Client: What chemical problem does this site on the Flavobacteriales antibiotic biosynthesis monooxygenase pose?

The target sequence: MITMQYTFAVPEGQKDAFEESWARVTEIYLHYSNSGGSRLWFEKSTGLYVALALWPSREAYDSREEHIPADNPELEKWGKAMTDTGYTLVEKRELIDRINLWK

The starting design, a 92-residue minibinder: NNEEEDLSEEGVERRVKELRKKFVFLKRRAWFPEPNLSEESIIEELEEVLEEVKEFRERVKDSPFALFLRKEIKQASEIIKQIEELLEELKQ

Predicted complex (target, then binder):
Amino acid sequence: MITMQYTFAVPEGQKDAFEESWARVTEIYLHYSNSGGSRLWFEKSTGLYVALALWPSREAYDSREEHIPADNPELEKWGKAMTDTGYTLVEKRELIDRINLWK
Amino acid sequence: NNEEEDLSEEGVERRVKELRKKFVFLKRRAWFPEPNLSEESIIEELEEVLEEVKEFRERVKDSPFALFLRKEIKQASEIIKQIEELLEELKQ
Repeated sequence: MITMQYTFAVPEGQKDAFEESWARVTEIYLHYSNSGGSRLWFEKSTGLYVALALWPSREAYDSREEHIPADNPELEKWGKAMTDTGYTLVEKRELIDRINLWK
Repeated sequence: NNEEEDLSEEGVERRVKELRKKFVFLKRRAWFPEPNLSEESIIEELEEVLEEVKEFRERVKDSPFALFLRKEIKQASEIIKQIEELLEELKQ
């Protein structure tokens, strides 16, 4: 199992729109792709968002786009909405899960 | 043979689908950036696909079977419009 970590910078005033669009886009990937789930955090000290996305394998991650129909109307809507927030990707890390003690 | 492509209805339909997939892939990369792909690189690849679609559409329009390919020509025109709109947004 692998974990993708994302760090996002979101313009002031766009946080609600970012959270909604991120959630809707993530639900589409969860529905179509073999994702293990995702969670979004806000880090007060930096003012940045951090997300973790779980994938059962590297192959599942690499093929995630192939399972979504090219003309998916929800992804068109929410992908554009997410981009329109003006968010930027500050960092993306690929992590190999070693020990999981989360409940 | 100045047109080596399959310009039958099946061949044109297949090629339009391939070009749409190339565009959709790049659009999703623009929406959800990857660390190894810059916005400039995405713009360059989109411009390459745009030119490819425009050139293909002209070859289809010049085909003796163009009247039977009106739907495919319209689909190519829609892809061109969508790429141009995305490029405009990315270059702002």

Consultant: The site mixes nonpolar side chains with acidic and basic ones, so a binder must cover greasy surface without stranding charges. All structures and outcomes here are computed, not measured.

Client: Would a binder with Phe32 to Leu, Glu34 to Asp and Pro35 to Ile in a loop, plus Glu89 to Phe in helix 4, outcompete the start?

Consultant: No, it is predicted to lose. Neither design has a reliable placement on the target, so contacts cannot say why.

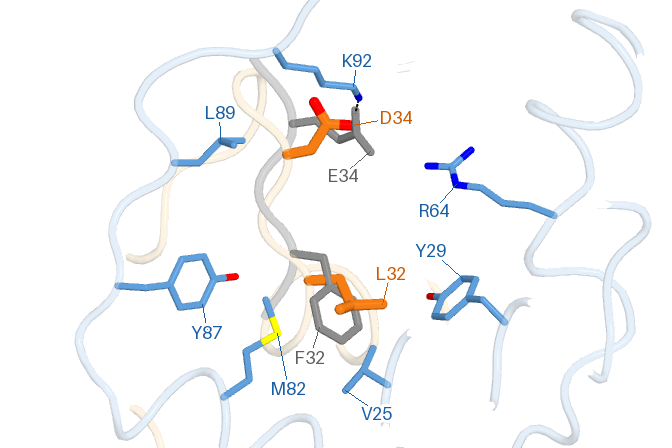
Phe32 to Leu and Glu34 to Asp near target Tyr29, Arg64 and Lys92, with old side chains gray, new ones orange and target residues blue. In every panel, a dashed line is a polar contact in that particular model; only those that persist from model to model count as bonds in the text.

Client: Does combining Arg20 to Ala in helix 2 with Phe32 to Leu, Pro35 to Met and Glu89 to Gln undermine the start?

Consultant: Yes, in the predictions it does. Placement stays uncertain, and no single mutation can be blamed.

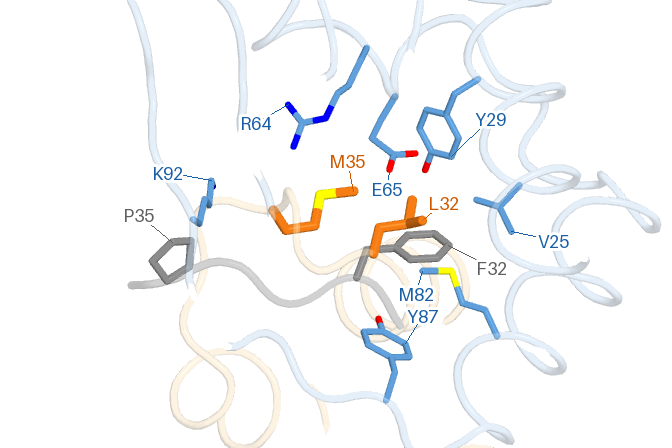
Phe32 to Leu and Pro35 to Met near target Tyr29, Tyr87 and Lys92.

Client: Where does Phe32 to Leu land alone?

Consultant: Below the start, as modelled, so the start stays. The aromatic ring may matter, though there are no trustworthy contacts to show how.

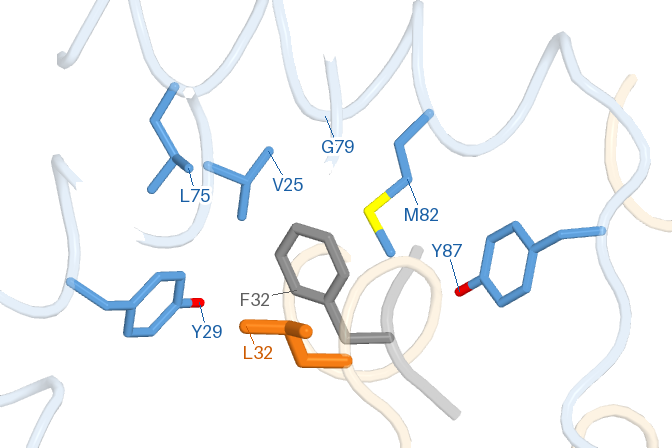
Phe32 to Leu near target Val25, Tyr29 and Met82.

Client: Does Val24 to Ala, in helix 2, help or hurt?

Consultant: It is predicted to help and is carried forward. The binder now docks convincingly, with Ala24 against target Ala70. The smaller, helix-friendly residue probably lets that target loop come closer.

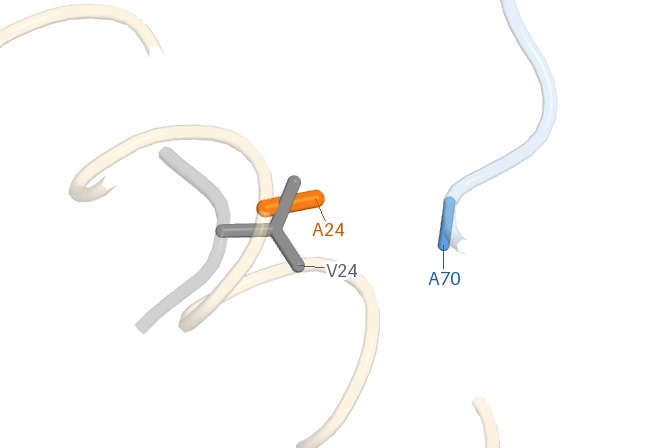
Val24 to Ala beside target Ala70.

Client: What does Gln82 to Lys, in helix 4, do to affinity?

Consultant: It raises predicted affinity and is kept. Contacts don't explain this: neither residue consistently touches the target, while binder Arg28 loses a salt bridge to target Glu65 and binder Trp31 loses contact with target Lys80.

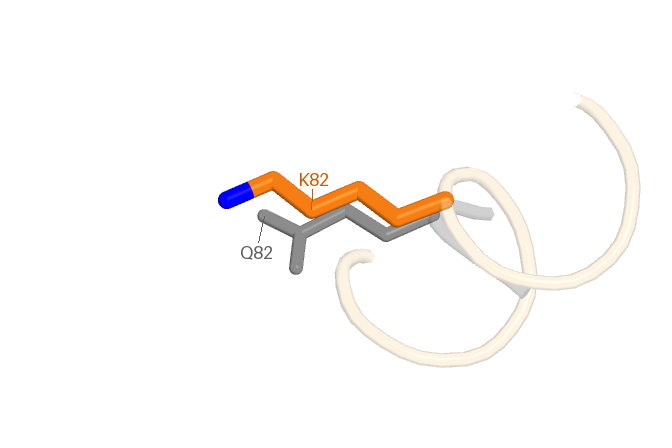
Gln82 to Lys, with no target residue close enough to draw.

Client: Is the loop variant Pro33 to Phe a better binder than the best design so far?

Consultant: No, it is predicted to be far poorer. Proline only grazes target Tyr87 and Leu89, yet with phenylalanine the docking becomes uncertain. Proline's rigid ring may hold the loop in shape.

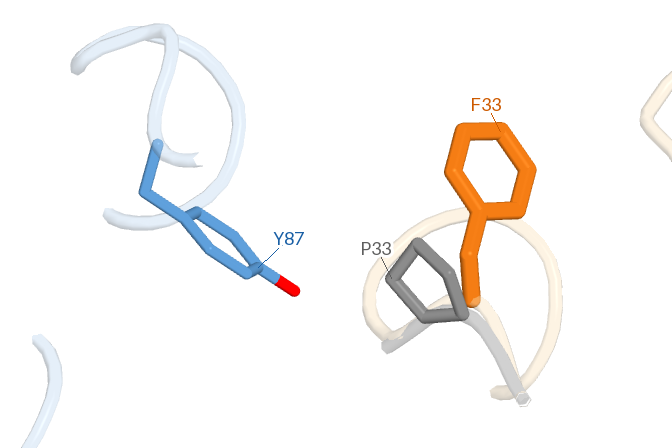
Pro33 to Phe beside target Tyr87.

Client: Would Pro35 to Lys outcompete the best design so far?

Consultant: No, it would plausibly lose. Proline rests against target Leu89 and Lys92, whereas lysine only brushes Leu89 and Val90. Lost packing and a positive charge near target Lys92 could both contribute.

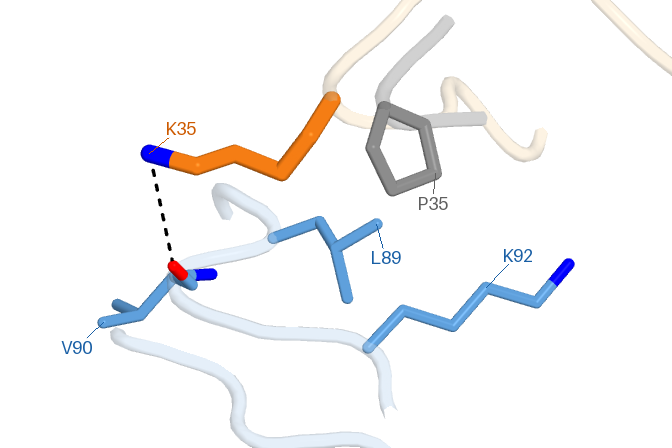
Pro35 to Lys near target Leu89, Val90 and Lys92.

Client: Does Lys21 to Met, in helix 2, undermine what already works?

Consultant: No, it is predicted to build on it, and it stays. Lysine hardly reaches target Ala70, while methionine settles against it. An uncharged chain probably suits that methyl group better.

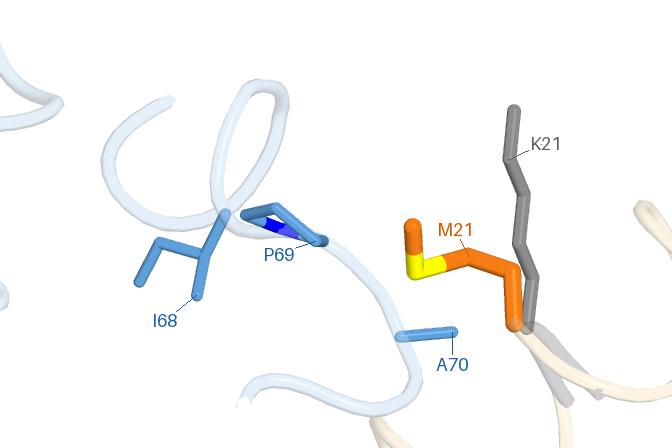
Lys21 to Met near target Ile68, Pro69 and Ala70.

Client: Where does Phe68 to Glu, in helix 4, land?

Consultant: Above the best design so far in the predictions, so it is adopted. Neither residue holds a target contact, suggesting an indirect effect. Binder Arg20 now meets target Asp71, binder Phe25 meets target Glu66, and binder Arg28 hydrogen-bonds to target Glu65's backbone.

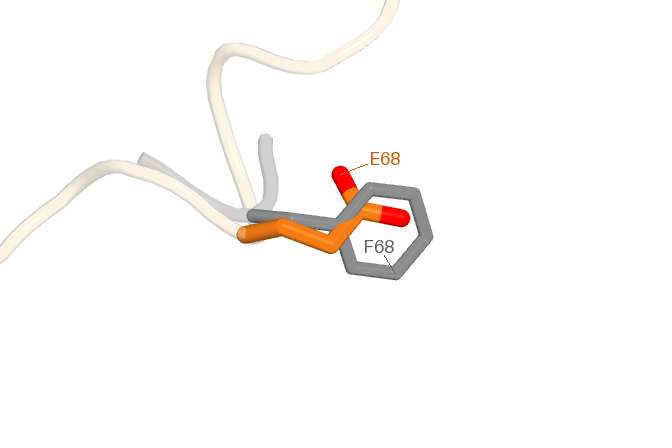
Phe68 to Glu, with no target residue in drawing range.

Client: Does Glu5 to Val, in helix 1, help or hurt?

Consultant: Neither, as computed, so it is dropped. Both residues stay clear of the target. Binder Arg29 moves near the like charge of target Arg64, without apparent cost.

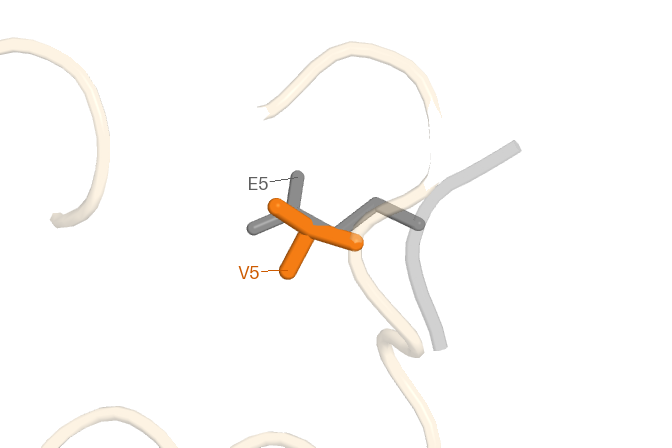
Glu5 to Val, with no target residue close enough to show.

Client: What does Gln75 to Lys, in helix 4, do to affinity?

Consultant: It leaves predicted affinity about the same and is not kept. Neither residue engages the target, and binder Arg20's lost contact with target Asp71 seems to matter little.

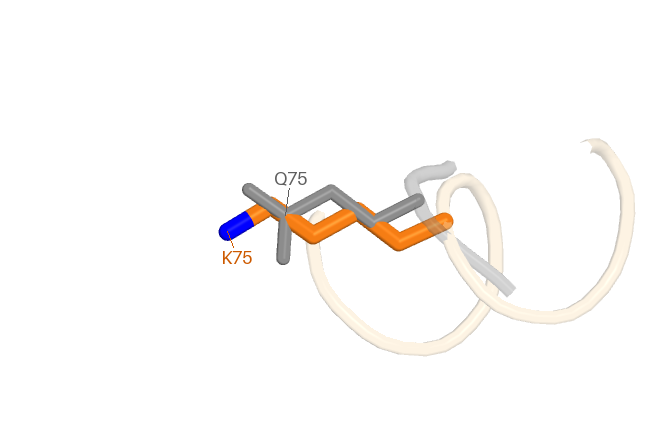
Gln75 to Lys, with no target residue near enough to draw.

Client: Is the Phe32 to Trp variant a better binder?

Consultant: No, it is predicted to be much poorer. Both rings contact target Val25, Tyr29, Leu75, Gly79 and Met82, but binder Pro33 loses target Tyr87 and binder Arg20 loses target Asp71. Since leucine also fares worse, this nonpolar patch seems to fit phenylalanine's size and shape.

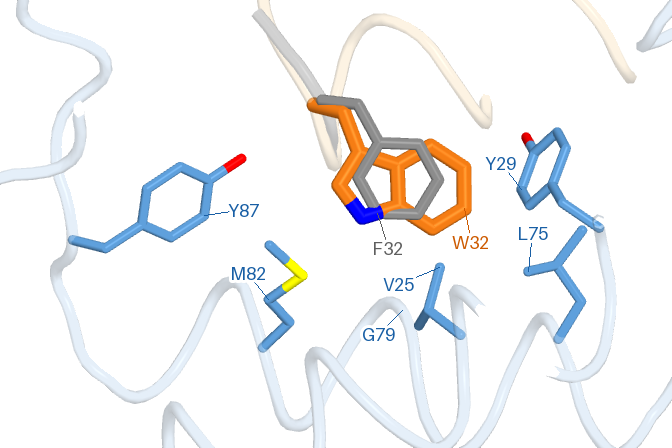
Phe32 to Trp among target Val25, Tyr29, Leu75, Gly79 and Met82.

Client: Would Arg20 to Ala alone outcompete the best design so far?

Consultant: Plausibly not; they look evenly matched, and arginine stays. It lies against target Ala70 and Asp71, while alanine just skims Ala70, so those contacts appear dispensable.

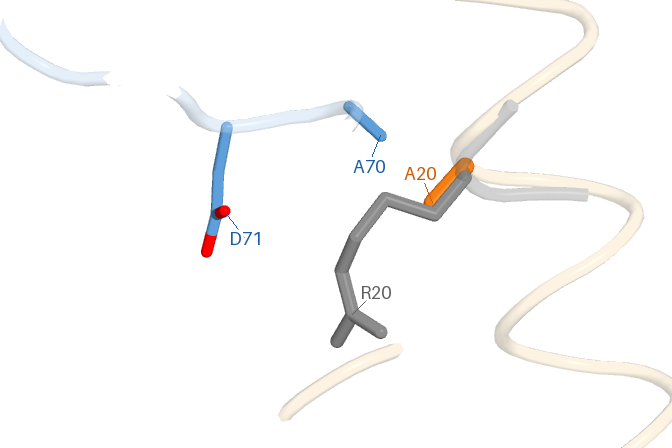
Arg20 to Ala near target Ala70 and Asp71.

Client: Do Val16 to Phe and Phe25 to Leu in helix 2, Glu45 to Lys in helix 3 and Lys81 to Arg in helix 4 together undermine the design?

Consultant: No, they are predicted to build on it, and all are kept. Of these positions, only 25 contacts the target, where leucine retains Glu65 but gives up Glu66. Binder Arg29 gains a salt bridge to target Glu65 while nearing target Arg64. That bridge may help, but no one mutation can take credit.

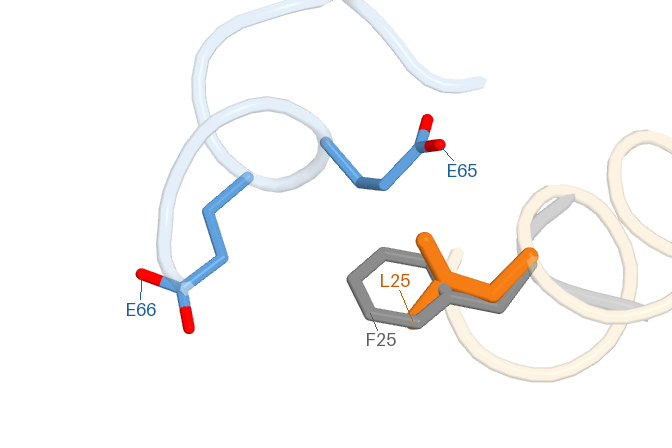
Phe25 to Leu beside target Glu65 and Glu66.

Client: Where does Pro33 to Ser land?

Consultant: Far below the best design so far, as modelled. Proline sits against target Tyr87; serine meets target Leu89 instead, and binder Arg29 leaves target Glu65 and Arg64. With both small and large replacements faring badly, proline's backbone constraint looks important.

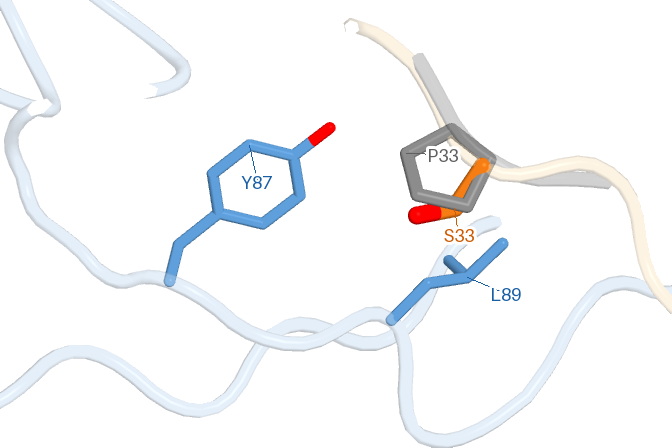
Pro33 to Ser near target Tyr87 and Leu89.

Client: Do Ala24 to Gln, Leu25 to His, Lys27 to His and Trp31 to Leu, all in helix 2, help or hurt?

Consultant: They are predicted to hurt badly, leaving no dependable docking. Beforehand, Ala24 touches target Ala70, Leu25 touches target Glu65, and Lys27 pairs with target Glu76. Trp31 covers target Leu75, Glu76, Gly79 and Lys80, with a backbone hydrogen bond to target Tyr87. Crowding, lost charge or lost aromatic surface could each be responsible.

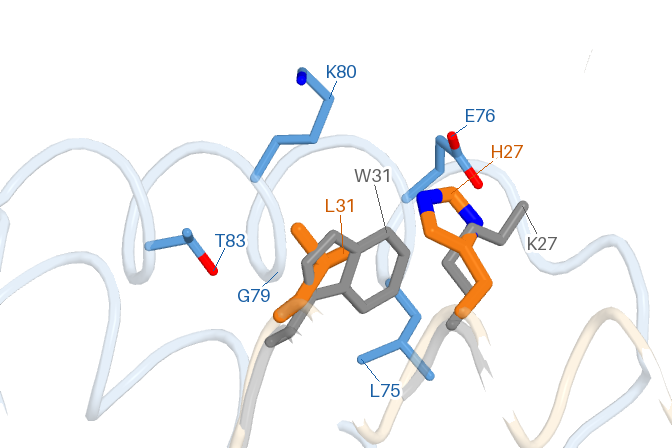
Trp31 to Leu and Lys27 to His near target Leu75, Glu76 and Lys80, with the variant laid onto the earlier design's pose.

Client: What does Asn1 to Ser, at the binder's tip, do to affinity?

Consultant: Predicted affinity hardly changes, and asparagine stays. Neither residue makes lasting contact with the target.

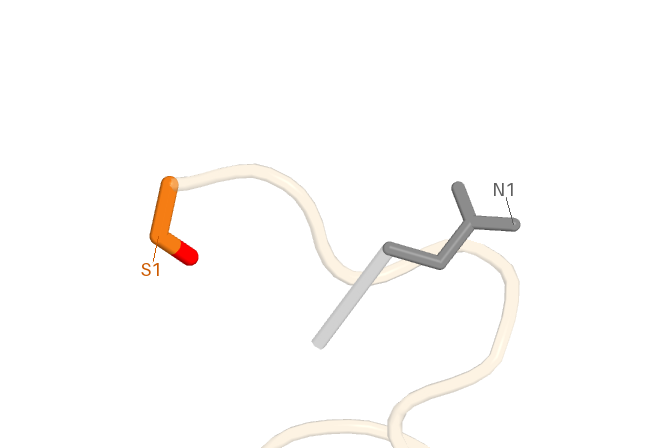
Asn1 to Ser, with the old binder laid onto the new pose and no target residue close enough to draw.

Client: Which design is best overall, and what does this target want?

Consultant: The best carries Val16 to Phe, Lys21 to Met, Val24 to Ala, Phe25 to Leu, Glu45 to Lys, Phe68 to Glu, Lys81 to Arg and Gln82 to Lys. It is predicted to bind far better than the start, with a confidently modelled interface.

Its sequence: NNEEEDLSEEGVERRFKELRMKFALLKRRAWFPEPNLSEESIIEKLEEVLEEVKEFRERVKDSPFALELRKEIKQASEIIRKIEELLEELKQ

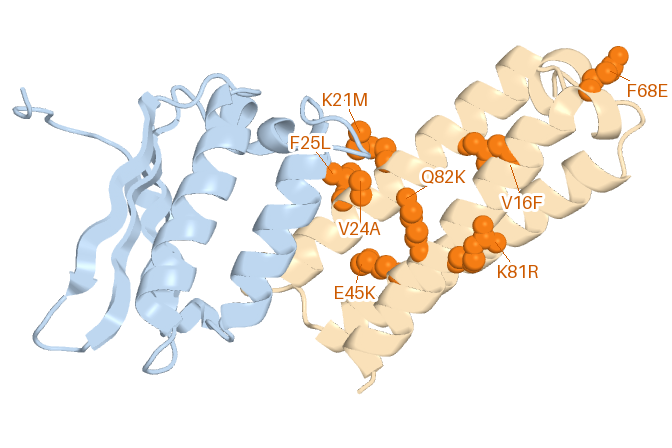
The final complex, with the target pale blue, the binder pale orange and side chains that differ from the start as orange spheres.

Consultant: The predictions favor an interface carried by the binder's helix 2 and the following loop. They favor small Ala24 and nonpolar Met21 against target Ala70, Phe32 on the patch around target Tyr29 and Met82, Pro33 against target Tyr87, and Pro35 against target Leu89 and Lys92. Away from the interface, they prefer binder Glu68 and Lys82.

Other modelled contacts are not tested singly. Binder Trp31 spreads over the target helix from Leu75 to Lys80, and binder Arg28 hydrogen-bonds to the target backbone at Glu65, Ile68 and Pro69. Charges largely pair up: binder Lys27 with target Glu76, binder Arg28 and Arg29 with target Glu65, binder Glu34 with target Arg64 and Lys92, and binder Glu89 with target Lys80.

The predictions argue against swapping Phe32 for leucine or tryptophan, replacing either loop proline, or changing binder positions 24, 25, 27 and 31 together to glutamine, histidine, histidine and leucine.